Client: My target is the mitochondrial frataxin-like protein from Leishmania donovani: AATTGASDATTTAQVVHYSKLGMDGFTDIKFNTAADELLELVETKVDALDSAAVEDVSCNGGVLTLETTERGTFILNKQAPNVQLWLSSPISGPHHYDMITVTQDGHEKVSWKSDHDGHDLVKKLEKELTEVLGTAFKL

My starting design is a 65-residue minibinder: GPLTREERIREFIRDLGAPEEAAQMGALAYEYLLRKMSPEEAHRKASAFVRDYKARFGAQLEAMQ

Predicted structure:
Amino acid sequence: AATTGASDATTTAQVVHYSKLGMDGFTDIKFNTAADELLELVETKVDALDSAAVEDVSCNGGVLTLETTERGTFILNKQAPNVQLWLSSPISGPHHYDMITVTQDGHEKVSWKSDHDGHDLVKKLEKELTEVLGTAFKL
Amino acid sequence: GPLTREERIREFIRDLGAPEEAAQMGALAYEYLLRKMSPEEAHRKASAFVRDYKARFGAQLEAMQ
Repeated sequence: AATTGASDATTTAQVVHYSKLGMDGFTDIKFNTAADELLELVETKVDALDSAAVEDVSCNGGVLTLETTERGTFILNKQAPNVQLWLSSPISGPHHYDMITVTQDGHEKVSWKSDHDGHDLVKKLEKELTEVLGTAFKL
Repeated sequence: GPLTREERIREFIRDLGAPEEAAQMGALAYEYLLRKMSPEEAHRKASAFVRDYKARFGAQLEAMQ
């Protein structure tokens, strides 16, 4: 009675690690869509807070710039040739994030994982922006 | 005549003389600042950004080269 979940092959995720445009017929579209969505989401969420800890946030030409009042400036930019997002953090320094897609049961999700230690970009931003803002920040 | 945005960015990268990634980061900062201030002030502030960033994170930047 306890064995039905152990053999479910349909829960196996398909994981694609992108390292260059053109790996499949839609890699450049996938990259630009996913990257722009994240940059715009960060801009929108930060703008909505209207926080005194933020001097300015803008997103232009695939580059998000977040200027804090006391903690320095974050830059998050598209590096299309590498299929990456690059973070220049005033707290933790430079990071490069590979685009990873996970498809399970027909549902595709994009995540951004550090090419150095595998940490997640969204979680890194949430942690560091929580520190900057002094209150929980979620994307 | 006045320099185009692209000419200013190329000139900034040349003047900066930093390793590739630091130069790219500096160029992004410079481009951002050009929308808010004079080219001369933007150049000075972006150069200072890169200098300070390299002083704090130079080892990490080198490891990524």

Where do they meet?

Consultant: Binder helices 2 and 3 lie across the target's strands and its loop from S89 to G93. Helix 2 reaches an acidic patch at target D56 and E67, while helix 3 covers the loop and neighbouring P94. Every structure and binding change here is a computational prediction, with nothing measured. Each step modifies the best design so far, the template.

Client: The first step is M to Q at position 25, Y to K at 32, S to M at 47 and F to W at 49. M25 rests on target I75, and Y32 hydrogen-bonds to target D56 and E67 while touching T65. S47 has no lasting contact, and F49 grazes target T73. Would binding suffer?

Consultant: No, predicted binding improves slightly, and this becomes the template. Q25 hydrogen-bonds to target N77 and S88. K32 lies along target T65 and bonds to S58, N60 and the V63 backbone. W49 settles against target I75 and S88, while M47 stays out of contact. The added polar bonds and larger ring may help, but no single substitution can take the credit.

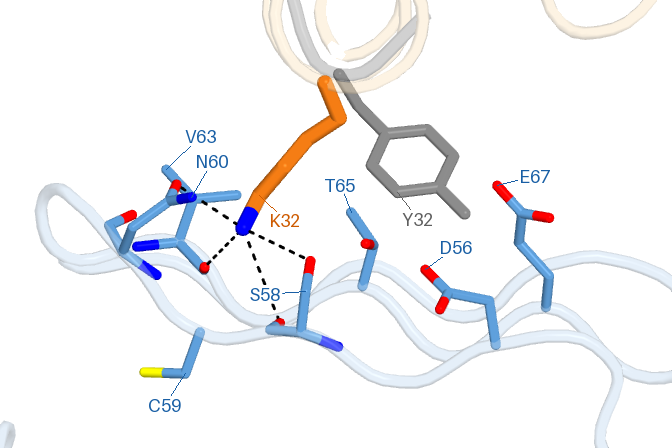
Y to K at position 32 is shown near target S58, N60, V63 and T65, with the old side chain gray, the new one orange and target residues blue. Throughout, dashed lines are the polar contacts of just the one model drawn; the text goes by what most predictions agree on, which may be fewer bonds.

Client: How do F to W at position 57 and Q to R at 60 affect recognition? F57 spans target P90 through P94, and Q60 touches target P94 and bonds to the S92 backbone.

Consultant: Predicted recognition suffers greatly, so the template stays. W57 loses target P90, although R60 adds a bond to the P94 backbone. Farther off, binder K32 loses several hydrogen bonds and pairs with target D56. Extra bulk at the loop may shift the whole binder.

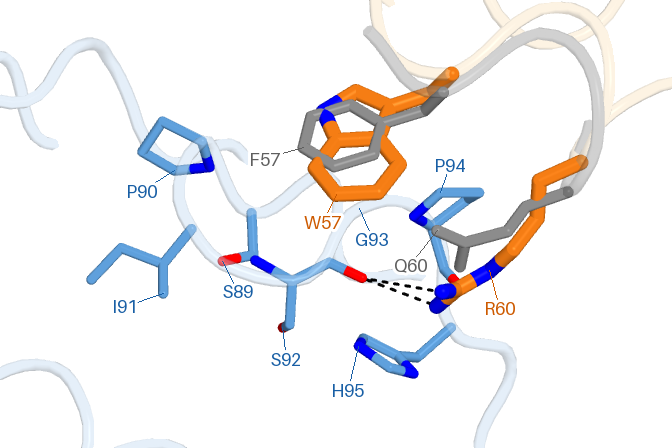
F to W at position 57 and Q to R at 60 appear beside target S89 through H95.

Client: Is the interaction likely to be reinforced by A to L at position 29? This helix 2 alanine only brushes target I75.

Consultant: Yes, it is predicted to be slightly reinforced, and L29 is carried forward. The leucine reaches toward target T65, T73 and I75, touching them only lightly. It perhaps fills a little spare room above the strands.

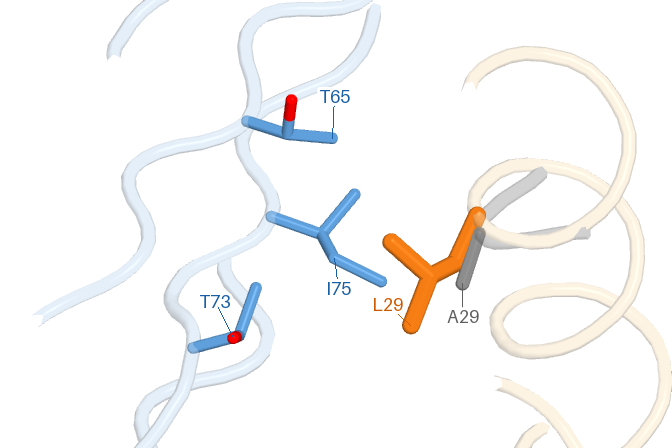
A to L at position 29 is shown with target T65, T73 and I75.

Client: Do F to T at position 57 and M to H at 64 make a better binder? F57 covers target P90 through P94, and M64 continues from P94 to H96.

Consultant: No, it is predicted to be a far poorer binder. No reliable bound arrangement emerges, so I cannot describe new contacts. Both substitutions trade hydrophobic surface for polarity, which plausibly undermines packing around target P94.

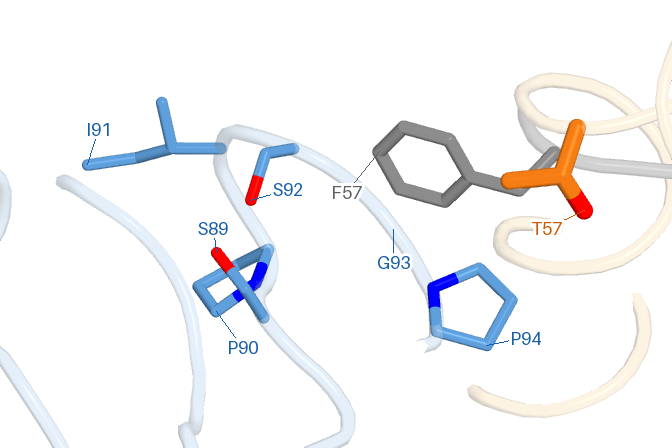
F to T at position 57 is shown with target S89 through P94.

Client: Rank K to Q at position 32 plus Y to H at 53 against the template. K32 bonds to target S58 and V63, and Y53 lies on target S88, G93 and P94.

Consultant: They look equivalent in predicted binding, and the template stays. Q32 touches target V63 and T65 without the lysine's bonds, and H53 moves to target P90. New contacts from binder L29 to target I75 and binder R35 to target N60 may offset the losses.

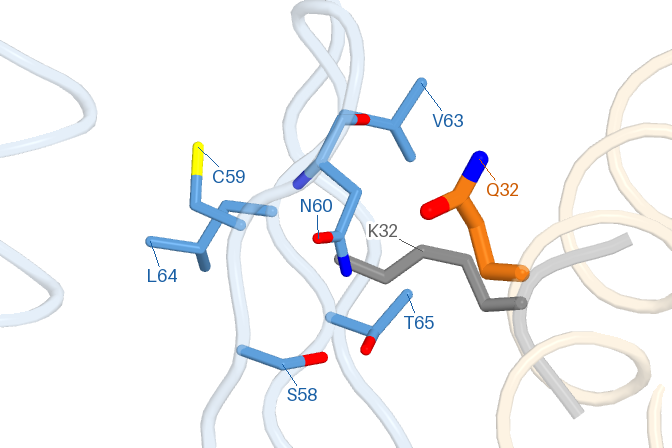
K to Q at position 32 is shown with target S58, N60, V63 and T65.

Client: Would binding suffer with Q to S at position 25 and Y to S at 53? Q25 bonds to target N77 and S88, and Y53 covers target S88, G93 and P94.

Consultant: Yes, predicted binding suffers slightly, so neither is kept. S25 holds target S88 but loses N77, and S53 makes no stable contact. Serine is probably too short, though new links from binder Q24 to target Q79 and binder K36 to target E67 may soften the cost.

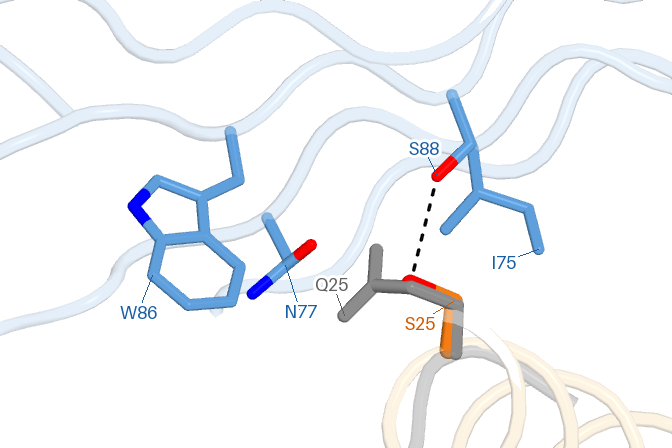
Q to S at position 25 is shown with target I75, N77, W86 and S88.

Client: What happens to recognition with E to W at position 21, K to E at 32, Y to H at 53 and F to N at 57? E21 touches target W86 and H96, K32 bonds to target S58 and V63, and both aromatics sit around target P94.

Consultant: Predicted recognition falls sharply, and the binder cannot be placed with confidence. E32 could be repelled by the acidic patch, and N57 gives up a broad ring, but these four substitutions cannot be separated.

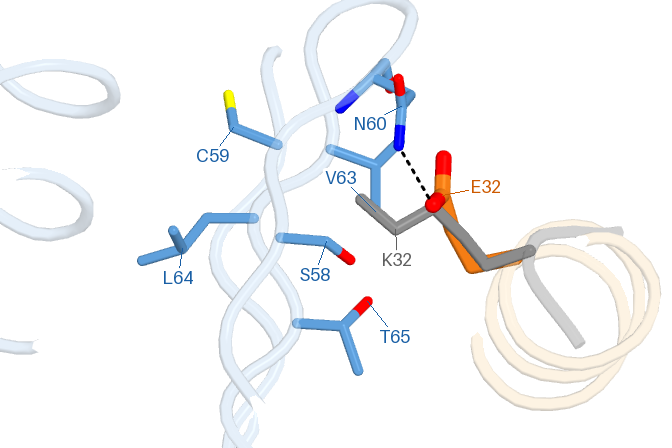
K to E at position 32 is shown with target S58, N60, V63 and T65.

Client: Are Y to T at position 53 and F to L at 57 likely to reinforce the interaction? Together, the existing rings cover target S88 and P90 through P94.

Consultant: No, it is predicted to be severely undermined, with no dependable bound structure. Since an earlier variant with serine at 53 loses only a little, I suspect position 57. Leucine is hydrophobic but lacks a flat face to lay against the loop.

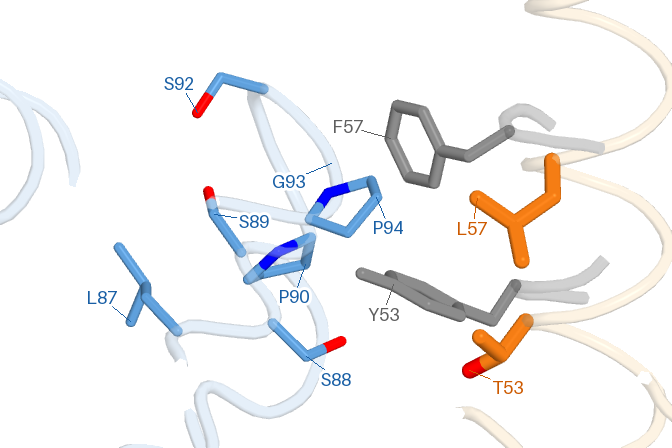
Y to T at position 53 and F to L at 57 appear near target S88, P90, G93 and P94.

Client: Does A to E at position 59 give a better binder? This helix 3 alanine has no persistent target contact.

Consultant: No, the two are predicted to be on par, so A59 stays. E59 also makes no lasting contact, which probably explains the tolerance. A salt bridge appears between binder K36 and target E67 without evident benefit.

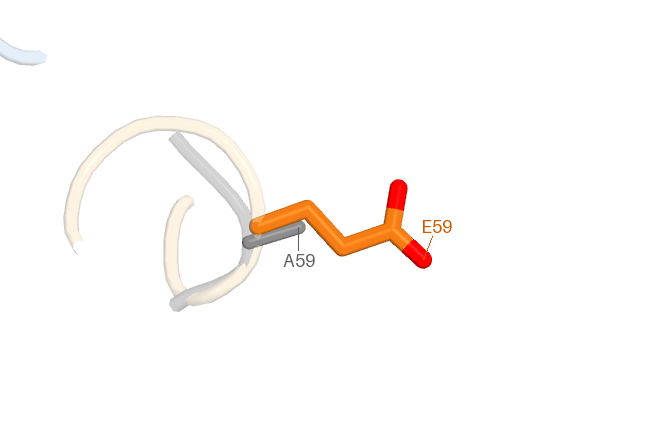
A to E at position 59 is shown with no target residue close enough to draw.

Client: Rank R to F at position 56 against the template. Binder R56 hydrogen-bonds to the backbone of target P90.

Consultant: The template is predicted to bind far more strongly, and the variant has no trustworthy placement. Phenylalanine's side chain cannot donate that hydrogen bond, so a polar anchor at the loop may be important. As a lone substitution, this one does isolate its position.

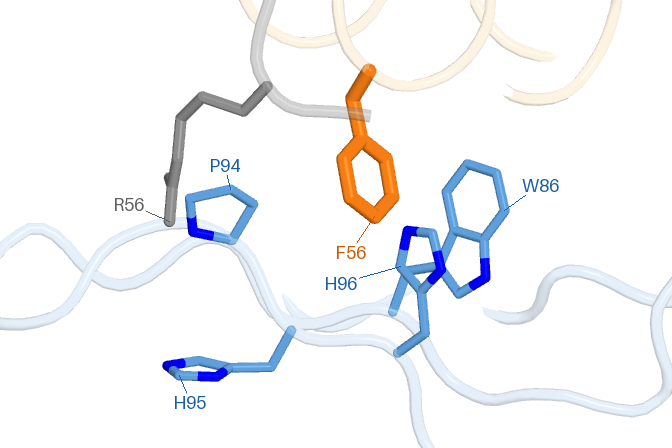
R to F at position 56 is shown near target W86, P94, H95 and H96, with the old binder laid onto the new pose.

Client: Would binding suffer on reverting Q to M at position 25 and K to Y at 32? Q25 bonds to target N77 and S88, and K32 to target S58 and V63.

Consultant: No, predicted binding holds steady, and the template is unchanged. M25 rests against target N77 and W86, while Y32 regains its bonds to target D56 and E67. The strands seem to accept either pair, hinting that the first step's gain may owe something to its other substitutions.

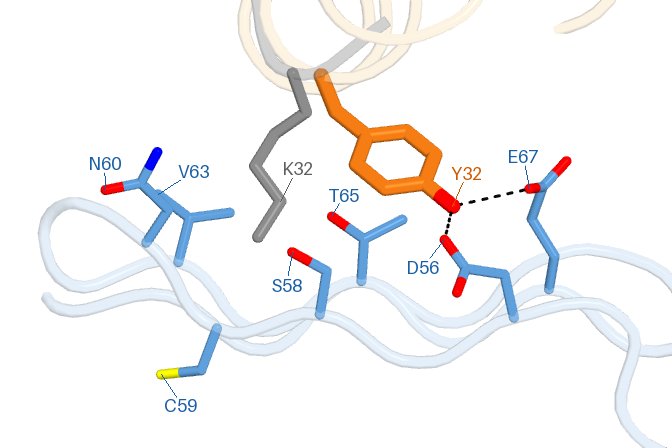
K to Y at position 32 is shown with target D56, S58, T65 and E67.

Client: How does recognition respond to F to S at position 57 and L to M at 61? F57 spans target P90 through P94, and L61 touches target P94.

Consultant: Predicted recognition suffers greatly. S57 retains only target P94, and M61 has no stable contact. Binder R56 also shifts its backbone bond from target P90 to S89. Uncovering the loop is the likely cause, consistent with the other steps that replace F57.

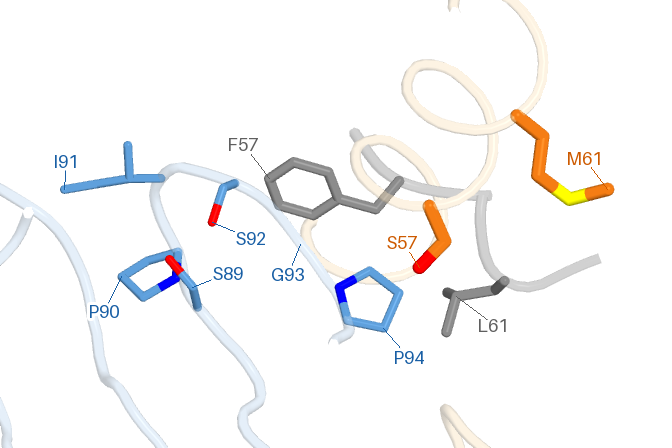
F to S at position 57 and L to M at 61 appear beside target S89 through P94.

Client: Is the interaction likely to be reinforced by R to M at position 8, in helix 1, and E to D at 20, in helix 2? Neither residue steadily touches the target.

Consultant: Yes, it is predicted to be reinforced, and this becomes the template. M8 and D20 also stay off the target. The only added contact is binder R35 against target N60, so the contacts do not really explain the gain.

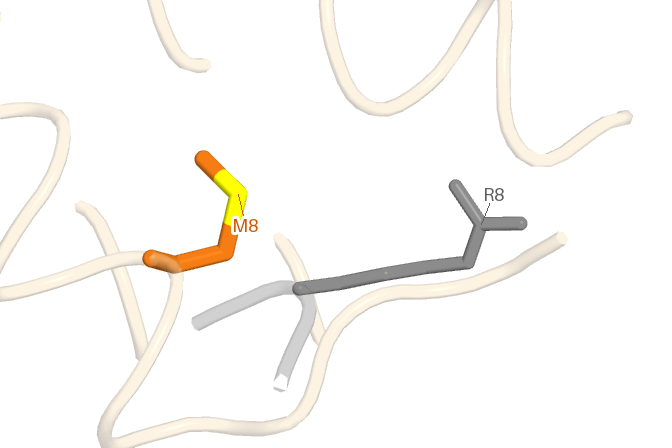
R to M at position 8 is shown with the old binder laid onto the new pose and no target residue close enough to draw.

Client: Do M to Y at position 8, Q to M at 25, K to Y at 32 and H to R at 43 give a better binder? M8 and H43 lack steady contacts, Q25 bonds to target N77 and S88, and K32 to target S58, N60 and V63.

Consultant: No, it is predicted to be poorer. M25 meets target N77 and W86, and Y32 bonds to target D56 and E67. Binder K45 loses its salt bridge to target E67, and binder W49 its bond to the target T73 backbone. Those losses also accompany the earlier, neutral reversion, so Y8 or R43 may matter indirectly, though neither engages the target.

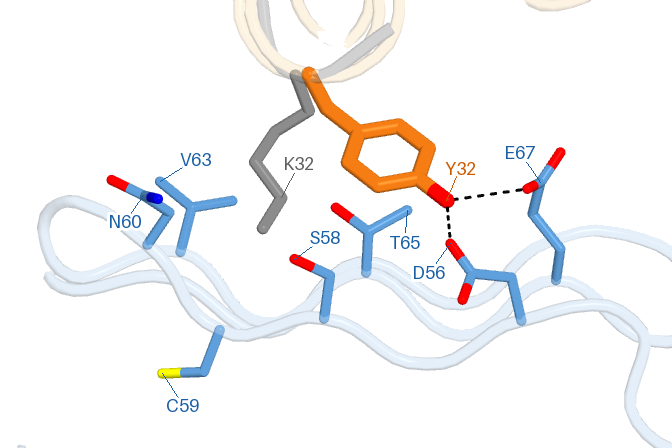
K to Y at position 32 appears near target D56, N60, T65 and E67.

Client: Rank Q to R at position 25 plus K to F at 32 against the template. Again, the old residues bond to target N77 and S88, and to S58, N60 and V63.

Consultant: Neither is predicted to bind more strongly, so the template stays. R25 lies against target W86 and P94 and bonds to S88 and the L87 backbone. F32 rests on target D56 and T65. Arginine's longer reach may compensate for the bonds lost at 32.

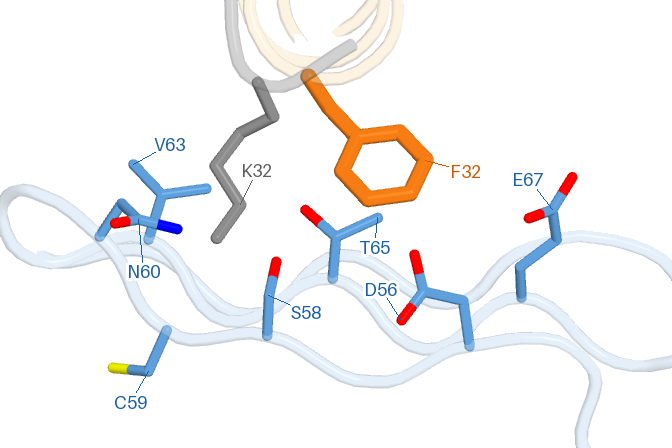
K to F at position 32 is shown with target D56, S58, N60 and T65.

Client: Would binding suffer with Q to M at position 25, K to Y at 32, W to F at 49 and M to L at 64? Q25 and K32 make those same bonds, W49 covers target I75 and S88 and bonds to the T73 backbone, and M64 touches target P94 and H96.

Consultant: Yes, predicted binding suffers. M25 touches target W86 and S88, Y32 bonds to target D56 and E67, and L64 keeps the methionine's contacts. F49 merely grazes target T73 and I75. Losing tryptophan's broad ring is a plausible cause, though it is not isolated.

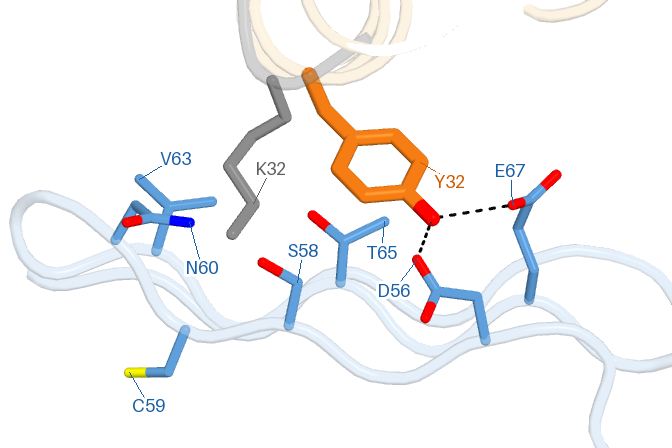
K to Y at position 32 appears beside target D56, V63, T65 and E67.

Client: Which design is best overall?

Consultant: The current template, which is predicted to bind far better than the start, with a confidently modelled interface. It carries R to M at position 8, E to D at 20, M to Q at 25, A to L at 29, Y to K at 32, S to M at 47 and F to W at 49.

Its sequence is: GPLTREEMIREFIRDLGAPDEAAQQGALLYEKLLRKMSPEEAHRKAMAWVRDYKARFGAQLEAMQ

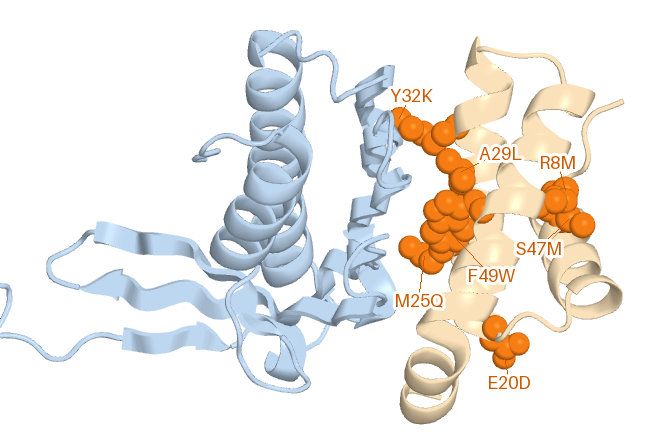
The final complex shows the target in pale blue and the binder in pale orange, with side chains that differ from the start as orange spheres.

Client: What does this target want from a binder?

Consultant: The predictions favor phenylalanine at binder position 57, spread over target P90 through P94, and arginine at 56 bonding to the loop's backbone. Binder Y53, Q60, L61 and M64 surround target P94, while binder E21 meets target W86 and H96.

Over the strands, they favor leucine at 29 and probably tryptophan at 49, alongside binder L28 on target V63 and N77. Binder K36 and K45 complement target D56 and E67. Glutamine at 25 and lysine at 32 supply hydrogen bonds, although methionine with tyrosine, or arginine with phenylalanine, can do about as well.

Avoid phenylalanine at 56, and be wary of shrinking 25 and 53 together. Above all, keep F57: every variant replacing it is predicted to bind far worse, although each carries other substitutions too.